Interviewer: The target is a pyocin activator PrtN family protein from Roseobacteraceae: MQTIFMLMGRYDARVMVPLEAVRQDFFPELSLNLLKTKTDSGEIPLVVTRLGSSQKSGRMVHVKDLADFLDEQVKKARTEARRKAA

The starting binder is this nanobody, numbered sequentially along its chain: EVQLVESGGGLVQAGGFLRLSCELRGSISGIYSMAWFRQAPGKEREFVAGMLGRTAYAEFVKGRFTISRDNAKSTVYLQMSSLKPEDTAIYFCARIDVPILTTEPELYPYWGRGTQVTVSS

Predicted structure:
């Protein structure tokens, strides 16, 4: 099953979801501010979009970008597991 | 160094209760997921329950087990009720430091030593 289809079911087929919703589901141990910092810096390579020009504009995540990020995490985990088994 | 320490196993009668604990020791990032697996003699490790932002359970659990977390104690629990003899196994906690939850034991790099649960008929 493709990740994008699973996320569409989770988020009621929304195209964009608030960063806080992503935090609650995938980064529950991080504060929202820390998640903002880590995604802004690229330490967490999740694409985040601001819906306005101000610093207080809401941060949103496109569901396709979230799916791509999660697929990369699984790919990295599988690659690391194969290297340790070798 | 990451260490996972399970406790709370033991011998109980069918229908009984146990609470397993998994203490997270060492340097821990804020980005990880946790799972409980079990392994009966002669069988492969199988997923029991997992936790990220949401919980997931194997079908055989059928509402009998609950996974939970106490962040102040850096501890994940597995509350087991209505135990059956077929629940007899070594129970392991496992951790992976990415925001994914998977039922594939080979993807988890960090494991505890396990705690024995024995359910007598």

How does it sit?

Designer: In CDR1, Ile31 lies against the target's Phe27, Leu30 and Ile44. CDR2 meets the target's Asp25 and Phe26, CDR3 extends along the helix bearing Gln73 to Arg78, and framework residues Arg69 and Asn71 reach the target's Glu29. All the structures and binding outcomes here are computed, and none is measured.

Interviewer: What happens with Ile100 to Met in CDR3?

Designer: Predicted binding is much weaker. Ile100 rests on the target's Val74, while the mutant has no reliable pose. A compact, branched side chain may suit this spot better than long, flexible methionine.

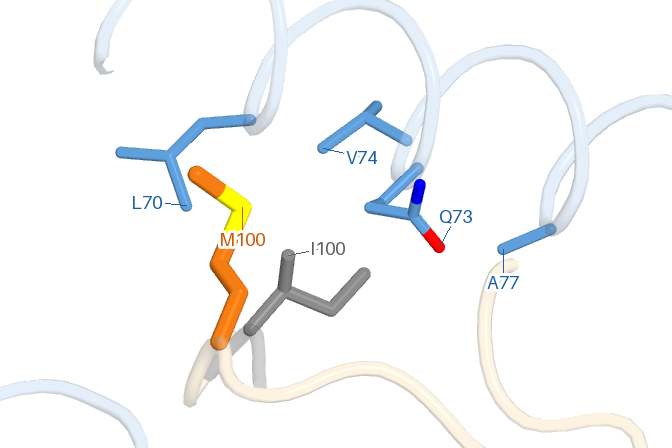
Ile100 to Met near the target's Gln73 and Val74, with the old side chain gray, the new one orange and target residues blue. Throughout, dashed lines are the polar contacts of just the one model drawn; only those that persist from model to model count as bonds in the text.

Interviewer: And Tyr32 to Trp in CDR1, with Gly53 to Ala in CDR2?

Designer: The pair is predicted to impair binding severely. Tyr32 lies against the target's Glu29, and Gly53 makes a backbone-to-backbone hydrogen bond with its Asp25. Both mutations add bulk, and either could explain why no dependable complex emerges.

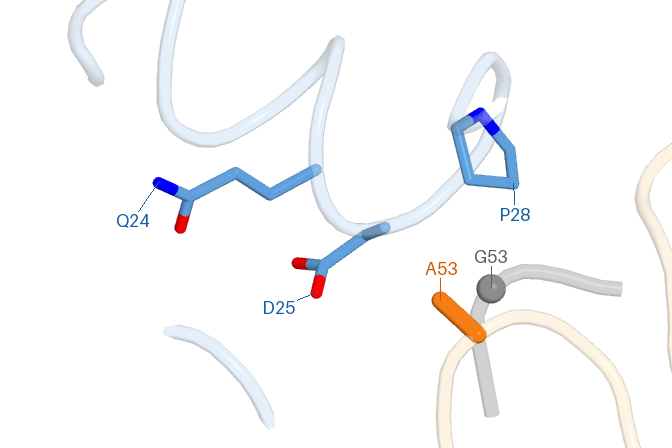
Gly53 to Ala beside the target's Gln24, Asp25 and Pro28.

Interviewer: What about Ile96 to Phe in CDR3?

Designer: This is expected to be a far weaker binder, with an uncertain placement. Ile96 only grazes the target's Ala77, so contacts explain little. The ring might disturb the loop's shape.

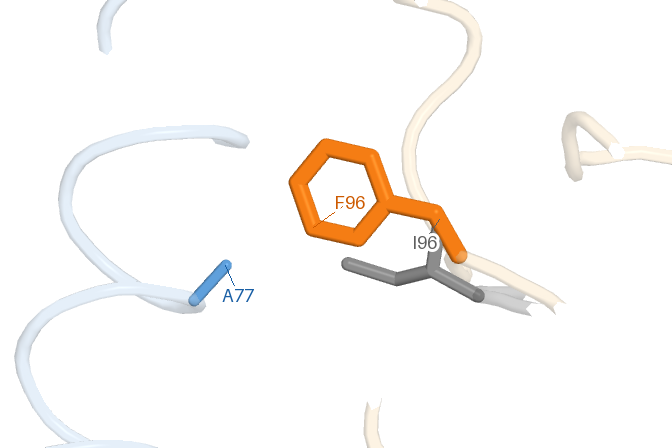
Ile96 to Phe with the target's Ala77.

Interviewer: Nearby, Val98 to Leu?

Designer: Predicted binding is stronger. Valine just brushes the target's Gln73, whereas leucine settles against Lys76 and Ala77. Its extra reach probably lets it cover more of the helix's nonpolar surface. This becomes the incumbent, the best design so far and the base for further mutations.

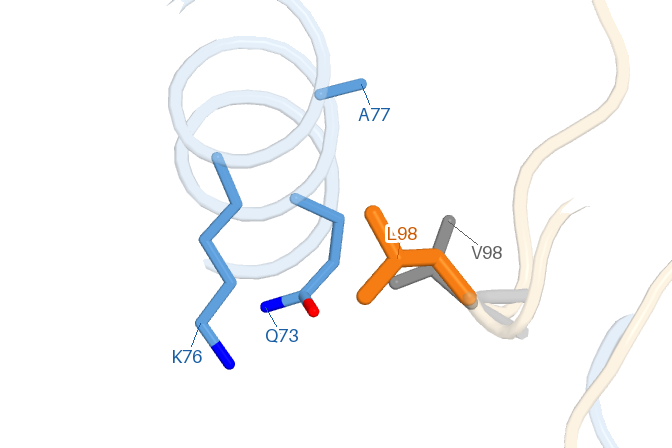
Val98 to Leu beside the target's Gln73, Lys76 and Ala77.

Interviewer: How do Ile100 to Val and Leu107 to Pro fare, both in CDR3?

Designer: They are predicted to impair binding greatly, leaving no trustworthy pose. In the incumbent, Ile100 covers the target's Gln73 and Val74, and Leu107 its Ala77 and Arg78. Valine shortens the reach and proline constrains the backbone, but their effects cannot be separated.

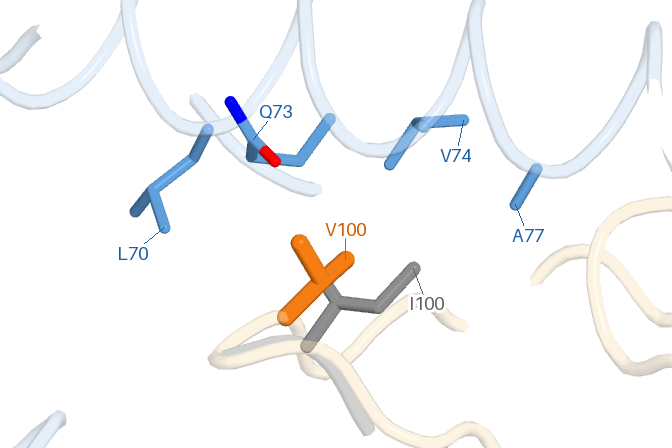
Ile100 to Val near the target's Leu70, Gln73 and Val74.

Interviewer: Take Leu52 to Ile in CDR2, with Glu104 to Asp in CDR3.

Designer: Predicted binding is far weaker, and the docking is unresolved. Leu52 sits on the target's Phe26, and Glu104 forms a salt bridge with its Arg78. Aspartate keeps the charge but may be too short, though this step cannot single it out.

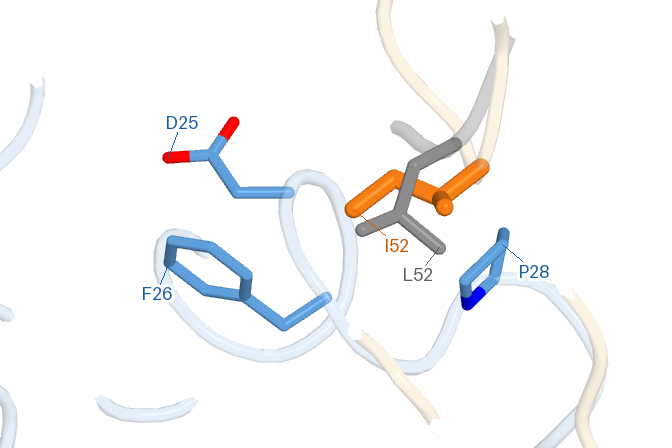
Leu52 to Ile beside the target's Asp25, Phe26 and Pro28.

Interviewer: What of Gly30 to Asp in CDR1, with Leu98 to Asn?

Designer: That variant is expected to be a weaker binder. Asp30 leans on the target's Leu30, which glycine hardly reaches. Asn98 leaves Lys76 and Ala77 for the target's Gln73, hydrogen-bonding to its backbone. The binder's Ile100 and Pro109 also gain contacts, yet these may not repay the loss of leucine's packing or a charge placed near the target's Glu29.

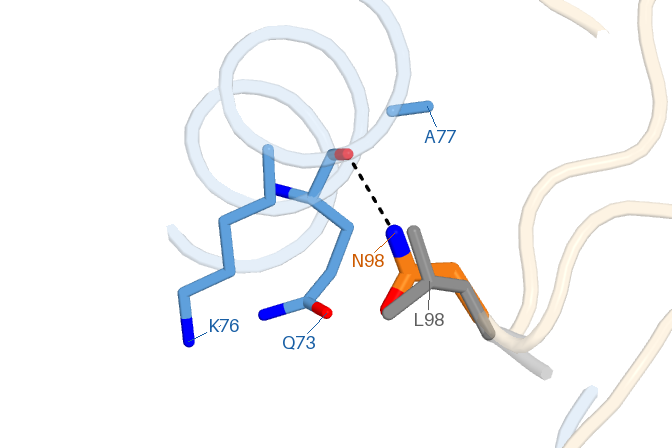
Leu98 to Asn with the target's Gln73, Lys76 and Ala77.

Interviewer: And Ile31 to Leu together with Ile96 to Tyr?

Designer: Predicted binding is much weaker, with no credible pose. Ile31 fits a hydrophobic patch of the target's Phe27, Leu30 and Ile44, where branching could matter. However, tyrosine resembles the phenylalanine already seen at 96, so that ring alone might be responsible.

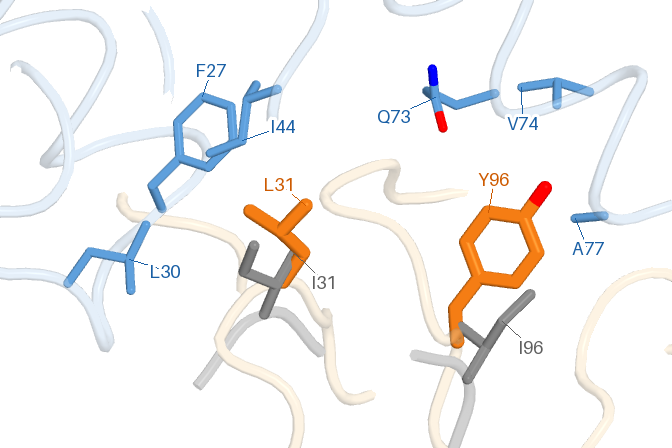
Ile31 to Leu and Ile96 to Tyr, with the target's Phe27, Leu30, Ile44 and Ala77.

Interviewer: What does Pro99 to Leu do in CDR3?

Designer: It is predicted to impair binding sharply. Pro99 nestles among the target's Phe26, Phe27, Phe69 and Gln73, and the mutant finds no convincing placement. Proline's compact ring probably suits the aromatic pocket while also stiffening the loop.

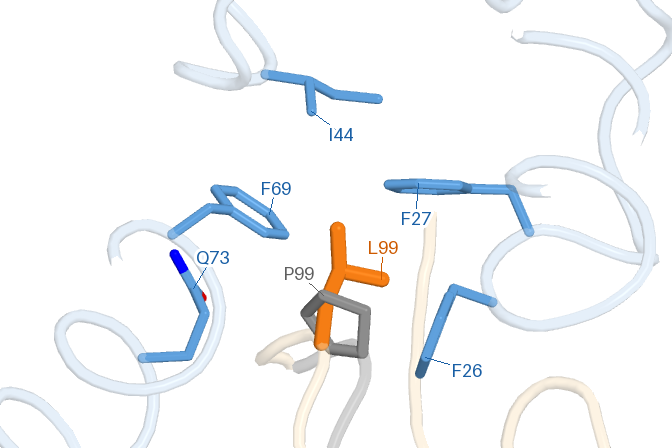
Pro99 to Leu among the target's Phe26, Phe27, Phe69 and Gln73.

Interviewer: Suppose we take Leu52 to Asp and Leu107 to Thr?

Designer: The result is expected to be a much weaker binder, without a settled pose. These leucines cover the target's Phe26 and its Ala77 and Arg78, respectively. Smaller polar side chains plausibly give up that nonpolar packing, at either site or both.

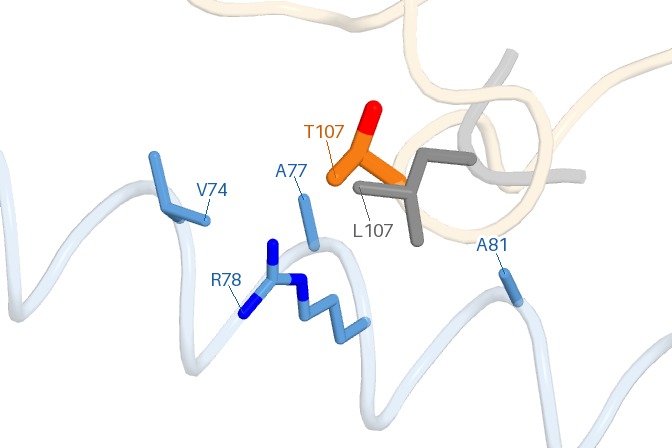
Leu107 to Thr near the target's Val74, Ala77 and Arg78.

Interviewer: At the same positions, Leu52 to Phe and Leu107 to Arg?

Designer: Predicted binding is again far weaker, and the arrangement is unclear. Phenylalanine may be too large beside the target's Phe26, while arginine could be repelled by its Arg78. Either might suffice.

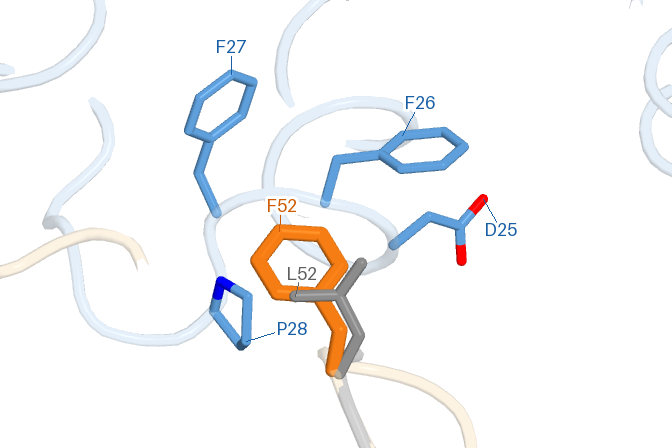
Leu52 to Phe, laid onto the earlier design's pose, near the target's Asp25 and Phe26.

Interviewer: How about Gly53 to Ser with Leu98 to Ile?

Designer: Together they are predicted to impair binding. Ser53 still hydrogen-bonds to the backbone of the target's Asp25, but the binder's Arg54 loses its salt bridge to that residue. Ile98 moves from the target's Lys76 and Ala77 to Gln73 and Val74, and the binder's Ile100 trades Gln73 for Leu70. The fit seems to shift at both loops, so neither mutation takes sole blame.

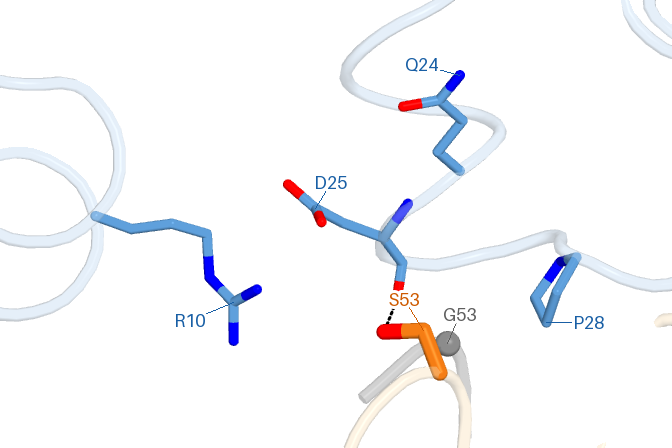
Gly53 to Ser with the target's Arg10, Gln24 and Asp25.

Interviewer: Consider Gly30 to Met in CDR1 and Arg54 to Leu in CDR2.

Designer: Predicted binding is stronger, and both enter the incumbent. Met30 spreads over the target's Glu29, Leu30 and Leu34, where glycine offers almost nothing. Arg54 has a salt bridge with the target's Asp25 but sits close to the like-charged Arg10. Leu54 instead packs against Asp25 and Phe26 and makes a backbone hydrogen bond with Asp25. Added packing and relief from repulsion could both contribute.

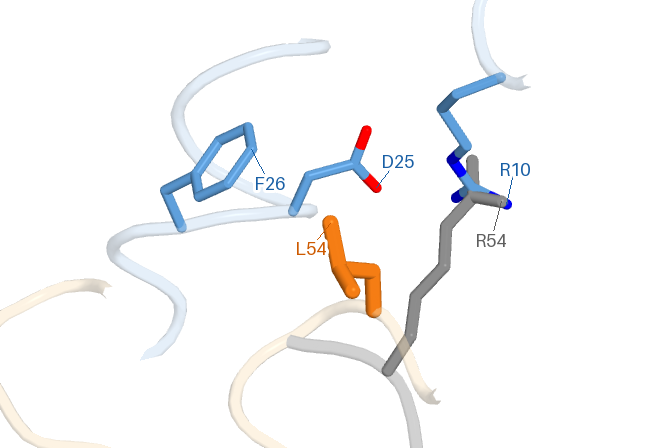
Arg54 to Leu beside the target's Arg10, Asp25 and Phe26.

Interviewer: What about Tyr32 to Phe?

Designer: Predicted binding is about the same, so the incumbent keeps tyrosine. Tyr32 now hydrogen-bonds to the target's Glu29 as well as lying against it, while phenylalanine scarcely makes contact. That bond apparently adds little, perhaps because water competes for it.

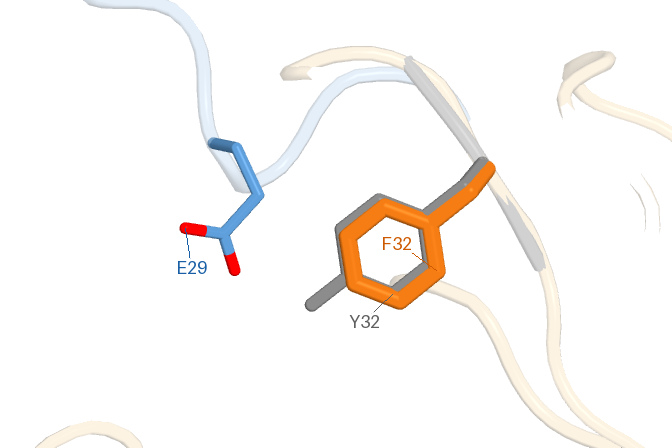
Tyr32 to Phe with the target's Glu29.

Interviewer: And Leu107 to Phe on its own?

Designer: It is expected to be a much weaker binder, with no reliable pose. Leucine fits against the target's Ala77 and Arg78. Phenylalanine is hydrophobic too, so size or shape is the likely difficulty.

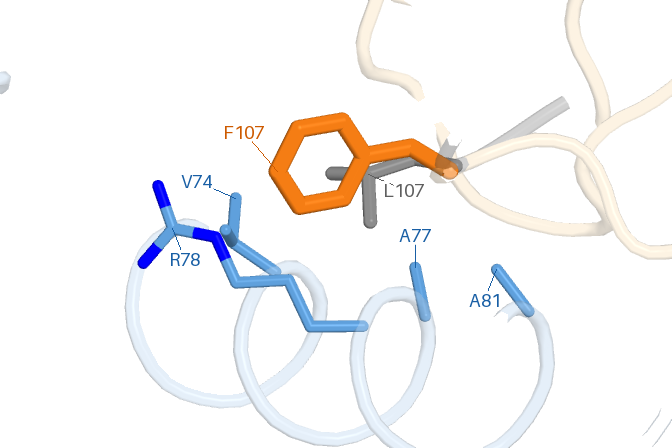
Leu107 to Phe near the target's Ala77, Arg78 and Ala81.

Interviewer: What if Gly53 to Leu accompanies Leu107 to Phe?

Designer: Predicted binding is far weaker than the incumbent's, and the pose stays uncertain. Leucine might crowd the backbone pairing with the target's Asp25, but Phe107 already gives this outcome alone, so we learn little about position 53.

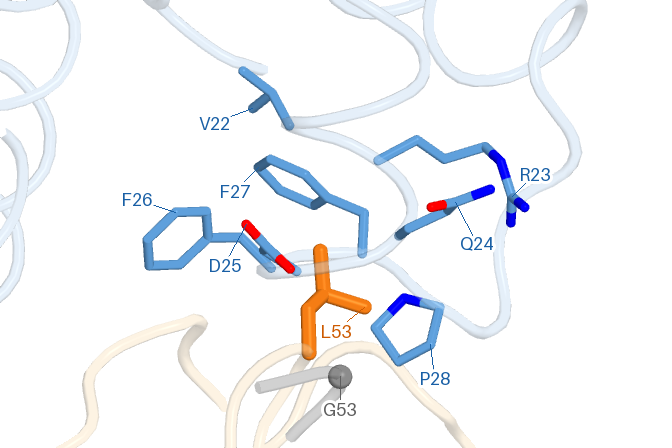
Gly53 to Leu, laid onto the earlier design's pose, near the target's Gln24, Asp25 and Phe26.

Interviewer: Within CDR2, Leu52 to Gly and Leu54 to Asn?

Designer: These are predicted to impair binding heavily, and no clear complex forms. Both leucines rest on the target's Phe26. Removing one side chain and making the other polar probably strips that ring of its hydrophobic cover.

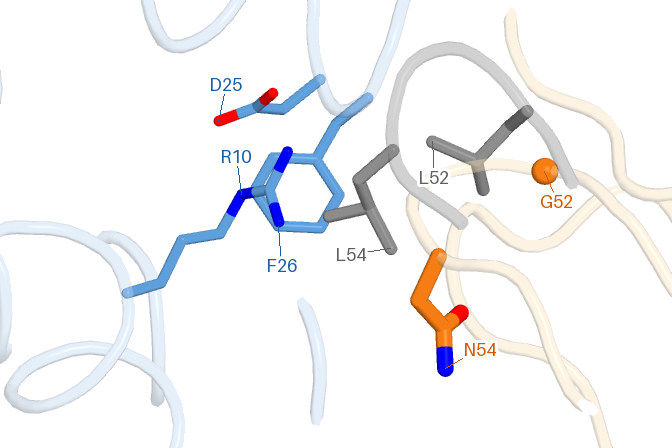
Leu54 to Asn and Leu52 to Gly with the target's Arg10, Asp25 and Phe26.

Interviewer: How does Ile31 to Tyr go with Pro99 to Leu?

Designer: Predicted binding is much weaker, with the placement in doubt. Both original residues touch the target's Phe27, and larger replacements could crowd it. Since Leu99 does as much by itself, tyrosine's share is unknown.

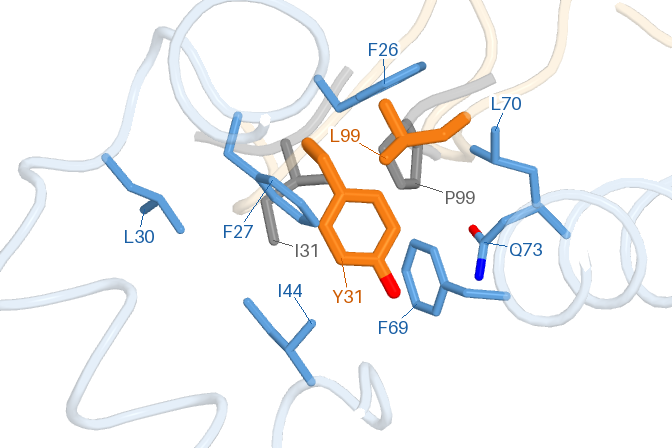
Pro99 to Leu and Ile31 to Tyr around the target's Phe26, Phe27, Leu30 and Phe69.

Interviewer: And Ile28 to Thr in CDR1, with Leu52 to Ile?

Designer: This is expected to be a stronger binder, and it becomes the incumbent. Neither residue at 28 has a lasting target contact, and Ile52 sits on the target's Phe26 just as leucine does, so contacts do not explain the gain. Ile52 is evidently acceptable here, which casts suspicion on Asp104 in the earlier pairing, although the surrounding sequence has changed.

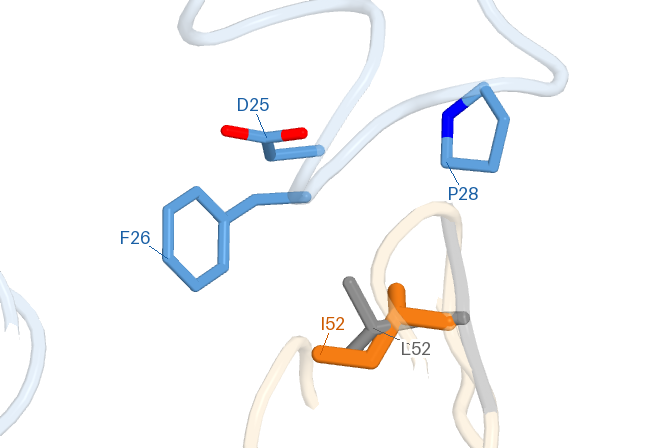
Leu52 to Ile near the target's Asp25, Phe26 and Pro28.

Interviewer: Which design comes out best overall?

Designer: The one carrying Ile28 to Thr, Gly30 to Met, Leu52 to Ile, Arg54 to Leu and Val98 to Leu. Its interface is confidently modelled, and its predicted binding is far stronger than at the start.

Its sequence is: EVQLVESGGGLVQAGGFLRLSCELRGSTSMIYSMAWFRQAPGKEREFVAGMIGLTAYAEFVKGRFTISRDNAKSTVYLQMSSLKPEDTAIYFCARIDLPILTTEPELYPYWGRGTQVTVSS

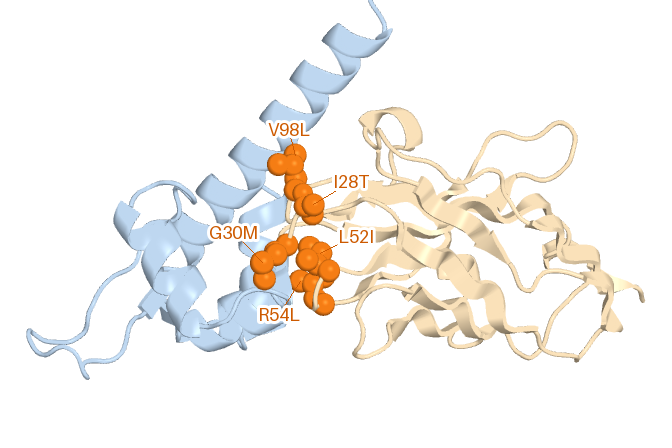
The final complex, with the target pale blue, the binder pale orange and side chains that differ from the start as orange spheres.

Interviewer: So what does this target want from a binder?

Designer: The predictions favor closely fitted, mostly aliphatic side chains. In CDR3, that means Pro99 in the target's aromatic pocket, Ile100 on its Val74, and Leu98 and Leu107 around its Ala77, with Glu104 reaching its Arg78. In CDR2, they favor Ile52 and Leu54 on the target's Phe26, with Gly53 pairing with the backbone of Asp25. In CDR1, Met30 and Ile31 cover the patch around the target's Leu30, while position 32 accepts tyrosine or phenylalanine. Support is firmest in CDR3, where several mutations stand alone.

The predictions argue against aromatic rings at 96 or 107, methionine at 100 and leucine at 99. Less directly, they disfavor polar replacements for the packing leucines, and perhaps a positive charge near the target's Arg10. Hydrophobicity alone is not enough here, because the side chain also needs the length and shape to fit.